Interface replacements in an antibody Fv against a RelE/ParE family toxin

The target was a type II toxin-antitoxin system RelE/ParE family toxin from Pseudomonadota.

Target sequence: MNLKPTKQALKAISKLDAKQYRQVVSAILALLSNPEPHDSQKLRGAPRGERRLDVGEYRVIYSFDDNSVEVLVVGKRNDGDVYSAWERSK

Starting Fv, with heavy (HC) and light (LC) chains each numbered sequentially: VH: EVQLVQSGAEVKKPGESLKISCKGSGYTFTDYFIGWVRQMPGKGLEWMGIIYPDDSSTRYSPSFQGQVTISADKSITTAYLQWSSLKASDTAMYYCARTDRYSNSDALDLWGQGTLVTVSS VL: DIVMTQTPLSSPVTLGQPASISCRSSQSLDKYEEIPSLSWLQQRPGQPPRLLIYELSKRFSGVPDRFSGSGAGTDFTLKISRVEAEDVGVYYCMQTLFGPFTFGGGTKVEIK

Predicted complex (target, then binder):
């Protein structure tokens, strides 16, 4: 199963401090084994079945198929910017 | 027993510092955020801010940014709310409450008993 | 900030009769999330708040089934089907979609 982060997701991850980086990246890698963990949810108006996953104070918006996990947006939890970025990426 | 236990009531004068505590027990402390809520006498609830004790990341409501400091020490499962210089308008009940970092809704499922802070000249 | 507006401010209710509390948000709570991040809290006299309802309509553990939450978009309701003496207190809605989290102004339920 392949991991496909967007440029925007990679940029957001690169700005995390070391502890947050480890937590977020570890949670993203875990999606390769289980893309629907119990603490994820489907998003409304998600044409590709996009889901969100919260990791500490960060929110990851992603989609998956049989072969890959695509990480679309990484942003702060409970901050409207993550949803605005997702809307722009549709 | 799963609980949040807050430090006792405080009577202070304007200009004094204060640090109140919220100790979690009976659960994995680092699986939860700790939020602080103010309730002024006879008034409703006001969100002050939140900390994730595992990495100390903190966010403040704009009304409280620069007015208080929220911190935590995960080694003793305790969160703190701190003033460097109290004002009479800080007289209120202060609650801590937790939300599961794995929650889909950030619901505050456990509340401390409250700490009454009285600031009078 | 999302403003939460509760009505009524005070709800005197005859024992055993229903009560209904309205909460309105200044923006939709379900535009991006299928289940609104809306909670209801109860604060009995002299006590800390406690969670009643989370994720719009889910009762928290130990909450009697006479409490129910409903709504969509910007309009939400807490219902108490048969008010009991222990239900006296102030009820708050709370949104946790976007920070800062915000509370409604509260609704006092009392027995008349």
């Amino acid at each position: 199963m392949n991991l496909k982060p967007t440029k925007q997701a990679l940029k957001a991850i690169s700005k995390l401090d070391a502890k947050q980086y480890r937590q977020v990246v570890s949670a993203i890698l875990a999606l390769l084994s289980n893309p629907e963990p119990h603490d994820s949810q489907k998003l409304r108006g998600a044409p590709r079945g996009e889901r969100r996953l919260d990791v500490g104070e960060y929110r990851v918006i992603y989609s998956f198929d049989d072969n890959s996990v695509e990480v679309l947006v990484v942003g702060k939890r409970n901050d409207g910017d993550v949803y605005s970025a997702w809307e722009r990426s549709k | 027993e799963v609980q949040l236990v807050q430090s006792g009531a405080e009577v202070k004068k304007p200009g004094e510092s204060l640090k109140i505590s919220c100790k979690g027990s009976g659960y994995t402390f680092t699986d939860y955020f700790i939020g602080w809520v103010r309730q002024m006498p006879g008034k409703g609830l006001e969100w002050m801010g939140i900390i994730y004790p595992d990495d100390s990341s903190t966010r403040y409501s704009p009304s409280f940014q620069g007015q208080v400091t929220i911190s935590a020490d995960k080694s003793i499962t305790t969160a703190y709310l701190q003033w460097s210089s109290l004002k009479a308008s800080d007289t209120a009940m202060y609650y801590c409450a937790r939300t599961d970092r794995y929650s889909n809704s950030d619901a505050l499922d456990l509340w401390g008993q409250g700490t009454l802070v009285t600031v009078s000249s | 900030d999302i403003v939460m507006t509760q009505t009524p401010l005070s709800s005197p209710v005859t024992l055993g009769q229903p009560a209904s509390i309205s909460c309105r948000s200044s923006q939709s709570l379900d535009k991006y999330e299928e289940i609104p991040s809306l909670s209801w809290l109860q604060q009995r006299p002299g006590q800390p708040p406690r969670l009643l309802i989370y994720e719009l309509s889910k009762r928290f553990s130990g909450v009697p089934d006479r409490f129910s939450g409903s709504g969509a978009g910007t309009d939400f309701t807490l219902k108490i089907s048969r008010v009991e003496a222990e239900d006296v207190g102030v009820y708050y809605c709370m949104q946790t979609l976007f920070g800062p989290f915000t509370f409604g102004g509260g609704t006092k339920v009392e027995i008349k």

All structures and binding outcomes described here were predicted by computation, and none was measured.

The first variant, HC S103W, replaced a CDR-H3 serine whose backbone hydrogen-bonded to target R77. The calculation disfavored it relative to the starting design. Tryptophan rested against target H38 but lost the bond, suggesting that its bulk displaced the loop.

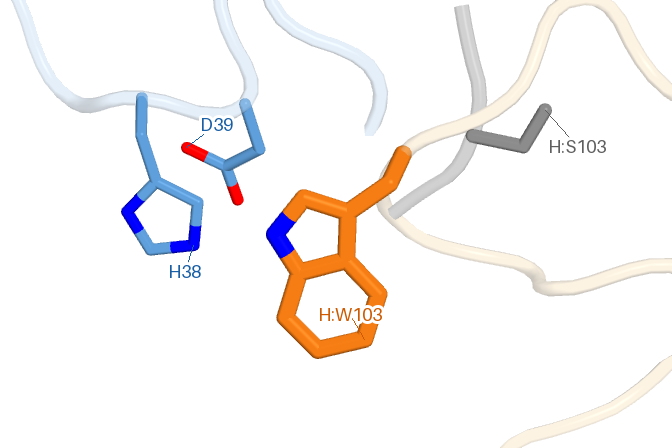
HC S103W near target H38 and D39, with the old side chain gray, the new one orange and target residues blue. Only one of the repeated predictions is pictured each time, with dashes for its possible hydrogen bonds; the text counts only contacts that most of the models share.

LC T96D altered a CDR-L3 residue whose backbone bonded to target N78. It was predicted to be very harmful. That bond survived, so the contacts did not explain the result, although a charge may have been poorly tolerated within the loop.

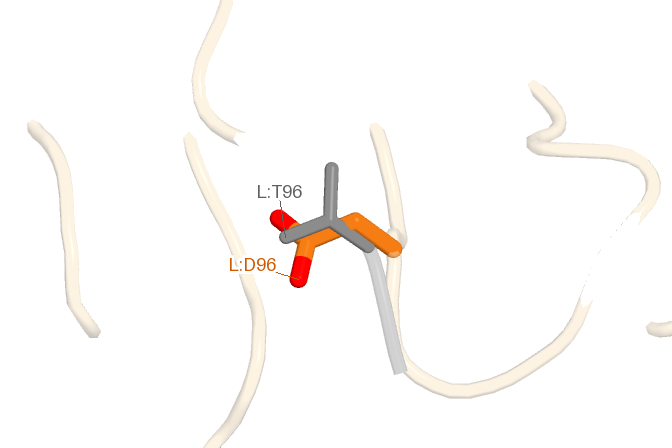
LC T96D, with no target residue close enough to be drawn.

In CDR-H2, HC D55S replaced an aspartate lying against target K19. This was predicted to stabilize the complex and was carried forward. Serine hydrogen-bonded to target E57, whose carboxylate probably suited a small neutral donor better than another acid.

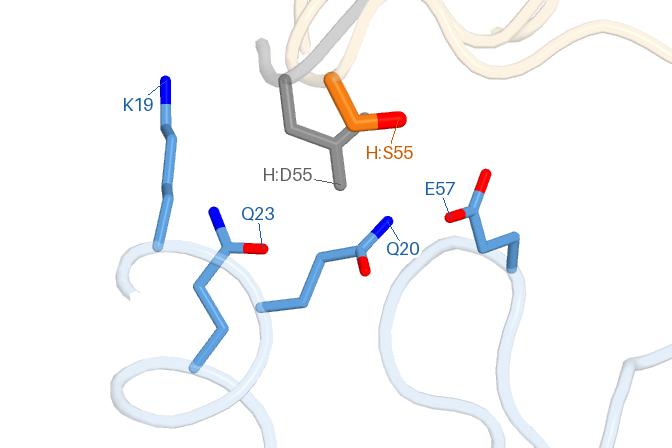
HC D55S with target K19, Q20, Q23 and E57.

HC S55R then exchanged that serine, the partner of target E57, for arginine. The replacement was expected to hurt, and serine stayed. Arginine formed a salt bridge with target D17 and touched Q20, but these contacts apparently did not make up for losing the E57 bond.

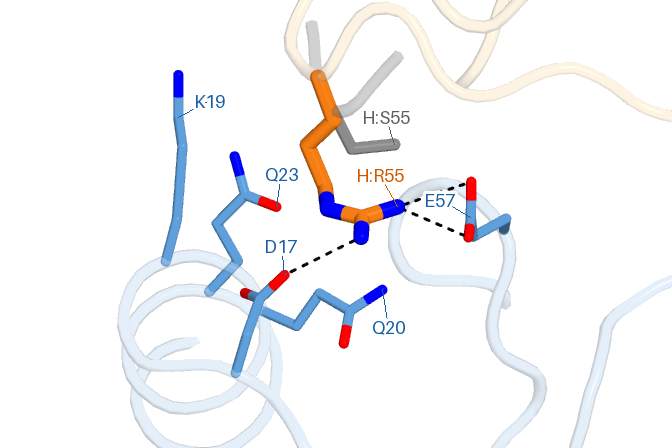
HC S55R with target D17, K19, Q20, Q23 and E57.

HC Y102H changed a CDR-H3 tyrosine that only grazed target D39 and R77. Favored by the calculation, this variant became the best design so far. Histidine hydrogen-bonded to target D39, probably because its shorter side chain placed a donor at a suitable distance from the carboxylate.

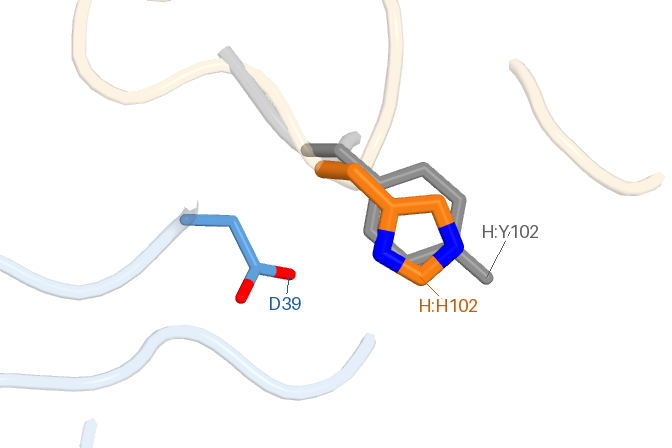
HC Y102H beside target D39.

LC F98P removed a CDR-L3 ring that lay across target D79, G80 and Y83. It was predicted to destabilize the complex greatly. Proline retained only the Y83 contact, and despite gains elsewhere, HC R59 and HC S103 lost their bonds to target R77, as did HC H102 to target D39. Reduced packing and a constrained backbone may have shifted the interface.

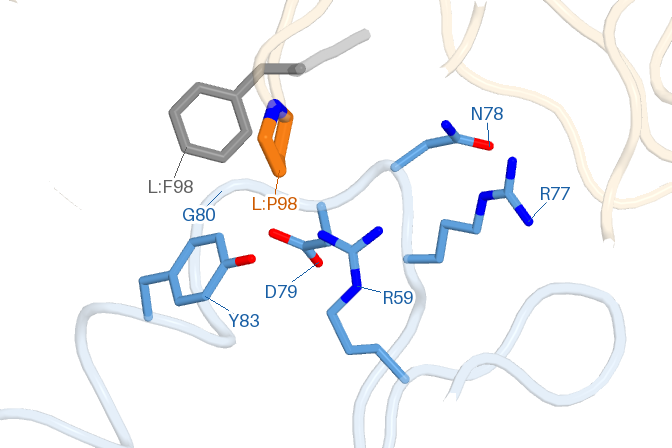
LC F98P with target R59, R77, N78, D79, G80 and Y83.

Farther along that loop, LC F101L replaced a phenylalanine in contact with target N78. The calculation strongly disfavored it. Leucine made no persistent target contact, and the bonds from LC L97 to target N78 and from HC H102 to target D39 disappeared. The larger ring probably helped hold N78 against the loop.

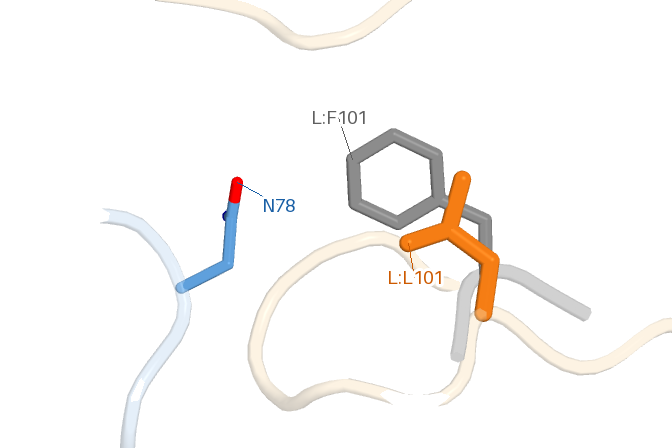
LC F101L beside target N78.

LC G99T added a side chain where CDR-L3 and target N78 were hydrogen-bonded backbone to backbone. It was predicted to be helpful and was retained. Threonine preserved that bond and added another to the N78 backbone, while LC F98 gained contact with N78. Some HC packing on target G56 and E57 was lost, but a firmer hold on N78 plausibly outweighed it.

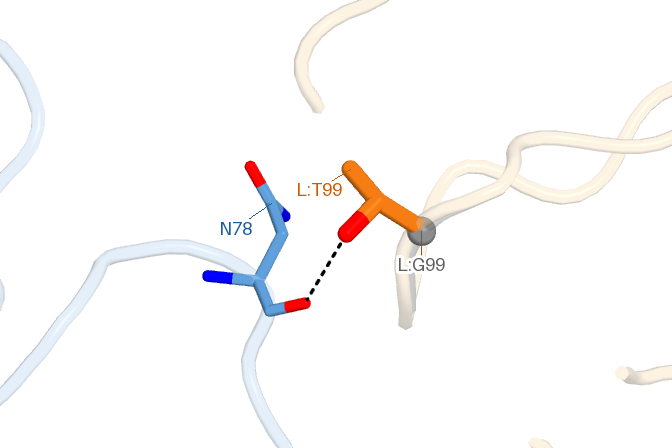
LC G99T beside target N78.

LC F98W enlarged the ring that now covered target N78, D79, G80 and Y83. Compared with the best design so far, it was expected to hurt. Tryptophan touched the same residues, but LC D30 lost a salt bridge to target R44 and HC H102 its packing against target D39. Accommodating the extra bulk may have disturbed other loops.

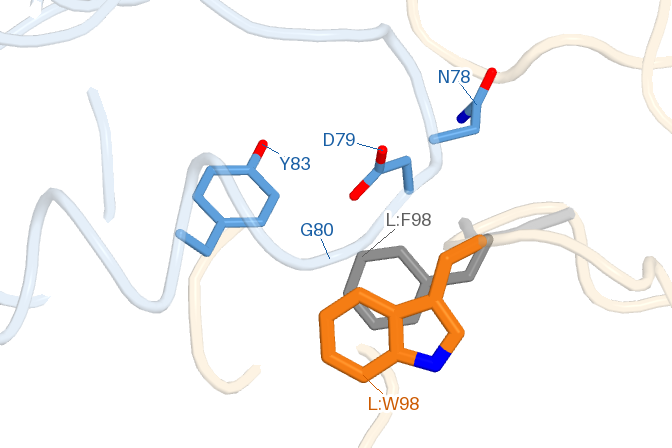
LC F98W with target N78, D79, G80 and Y83.

In CDR-H1, HC F33W replaced a ring resting on target G56 and R77. This variant was predicted to destabilize the complex. Tryptophan contacted target E57 and R77, while hydrogen bonds from HC D54 to target Q23 and from HC H102 to target D39 were lost. The indole probably changed how the neighboring loops were seated.

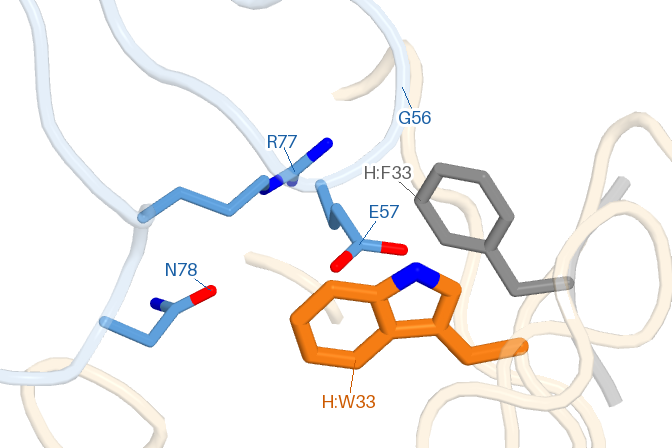
HC F33W with target G56, E57, R77 and N78.

LC F98T put a small polar residue in place of the ring spanning target N78, D79, G80 and Y83. It was predicted to be harmful. Threonine only brushed N78 and G80, and the salt bridge between LC D30 and target R44 was lost. Together with proline and tryptophan, this suggested that phenylalanine best matched the available space.

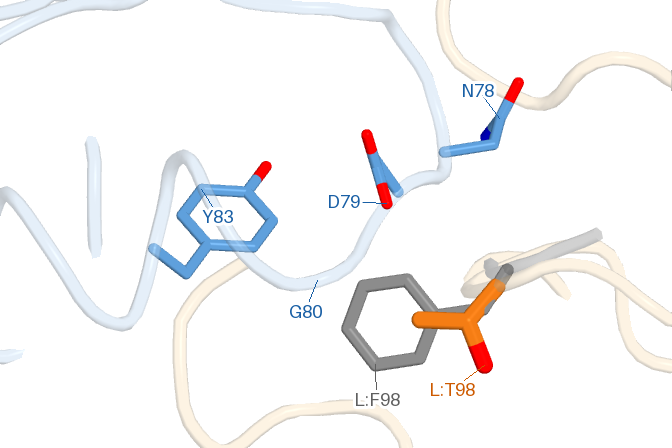
LC F98T with target N78, D79, G80 and Y83.

LC Y32S shortened a CDR-L1 tyrosine that lay against target Y83, W86 and E87 and shared a backbone hydrogen bond with target R44. The replacement was expected to hurt considerably. Serine kept only the Y83 contact. The broad ring had probably both covered this partly aromatic helical surface and positioned the backbone for R44.

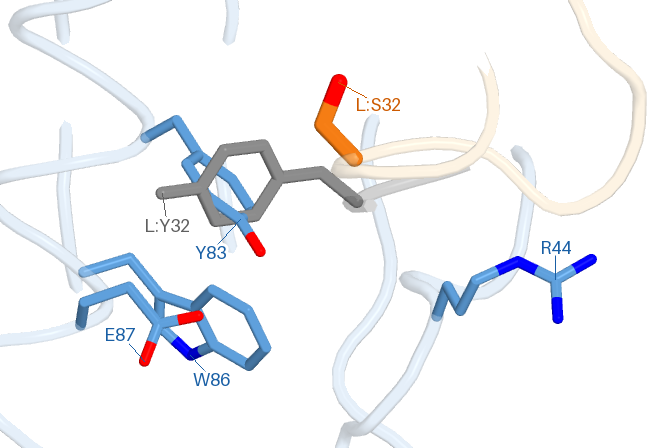
LC Y32S with target R44, Y83, W86 and E87.

HC R59Y replaced a CDR-H2 arginine that donated a hydrogen bond to the backbone of target R77. It was heavily disfavored by the calculation. The variant could not be placed reliably on the target, so its contacts were unknown. A rigid tyrosine may have lacked the reach or charge that arginine supplied.

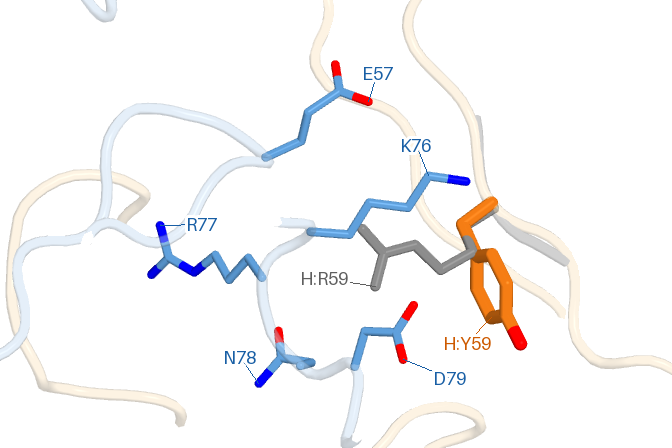
HC R59Y laid onto the earlier design's pose, with target E57, K76, R77, N78 and D79.

LC E34T changed a CDR-L1 glutamate that leaned on target R44. It was predicted to be harmless but of no clear benefit, and glutamate was kept. Threonine still touched R44 and bonded to the backbone of target K42, while HC H102 lost its packing against target D39. These changes may have roughly canceled.

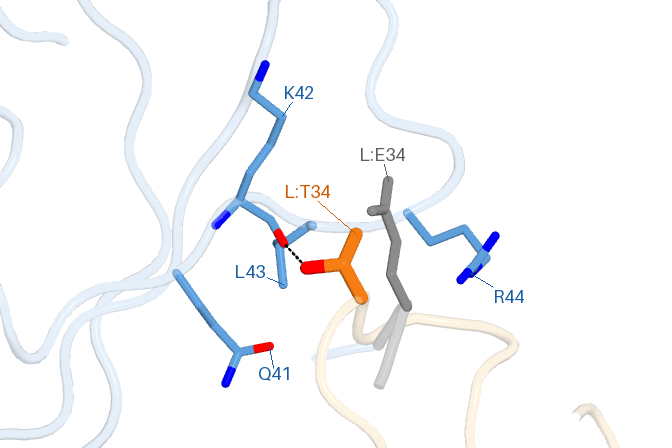
LC E34T with target Q41, K42, L43 and R44.

LC T96V swapped a hydroxyl for a methyl group on a threonine whose backbone bonded to target N78. It was predicted to destabilize the complex. Valine kept the bond, but although new bonds formed elsewhere, HC H102 lost contact with target D39 and LC F98 with target D79. Since aspartate was more strongly disfavored, threonine's shape and neutral hydroxyl may both have supported the loop.

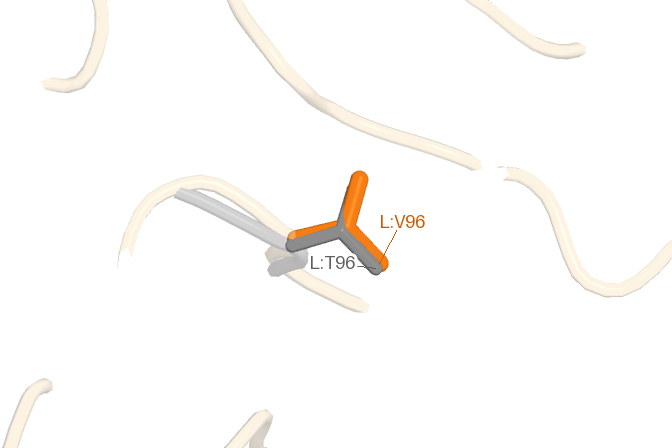
LC T96V, with no target residue near enough to be shown.

The best design overall combined HC D55S, HC Y102H and LC G99T. The calculation strongly favored it over the starting design, and its interface was predicted with confidence.

Final sequence: VH: EVQLVQSGAEVKKPGESLKISCKGSGYTFTDYFIGWVRQMPGKGLEWMGIIYPDSSSTRYSPSFQGQVTISADKSITTAYLQWSSLKASDTAMYYCARTDRHSNSDALDLWGQGTLVTVSS VL: DIVMTQTPLSSPVTLGQPASISCRSSQSLDKYEEIPSLSWLQQRPGQPPRLLIYELSKRFSGVPDRFSGSGAGTDFTLKISRVEAEDVGVYYCMQTLFTPFTFGGGTKVEIK

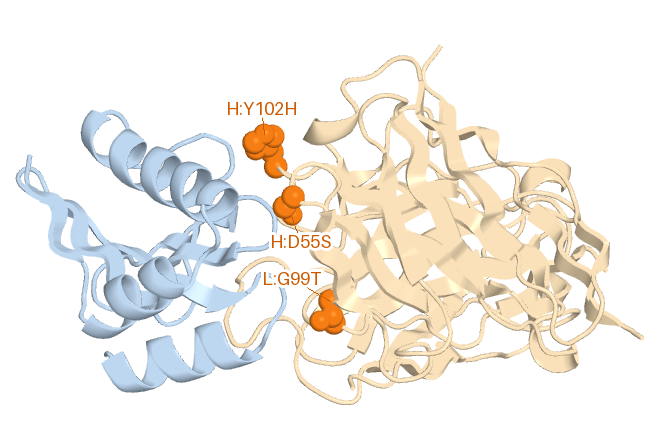
The final complex, with the target pale blue, the binder pale orange and the side chains of HC S55, HC H102 and LC T99 as orange spheres.

Overall, the predictions favored a binder centered on target R77 and N78. In CDR-L3, this meant threonine at LC 96 and LC 99 amid the backbone bonds to N78, and phenylalanine at LC 98 and LC 101 for packing. Target R77 was held by the HC F33 ring, the HC R59 side chain and the CDR-H3 backbone, with serine preferred to tryptophan at HC 103. Around this center, the calculation favored compact hydrogen-bond donors at HC 55 and HC 102, facing target E57 and D39, and tyrosine at LC 32 against target Y83, W86 and E87. The acidic HC D54, HC D106, LC D30 and LC E33 formed modeled salt bridges but were never varied, while LC 34 tolerated threonine. The predictions argued against shrinking the well-packed rings, introducing tryptophan at HC 33, HC 103 or LC 98, replacing HC R59 with tyrosine, and placing a charge at HC 55 or LC 96.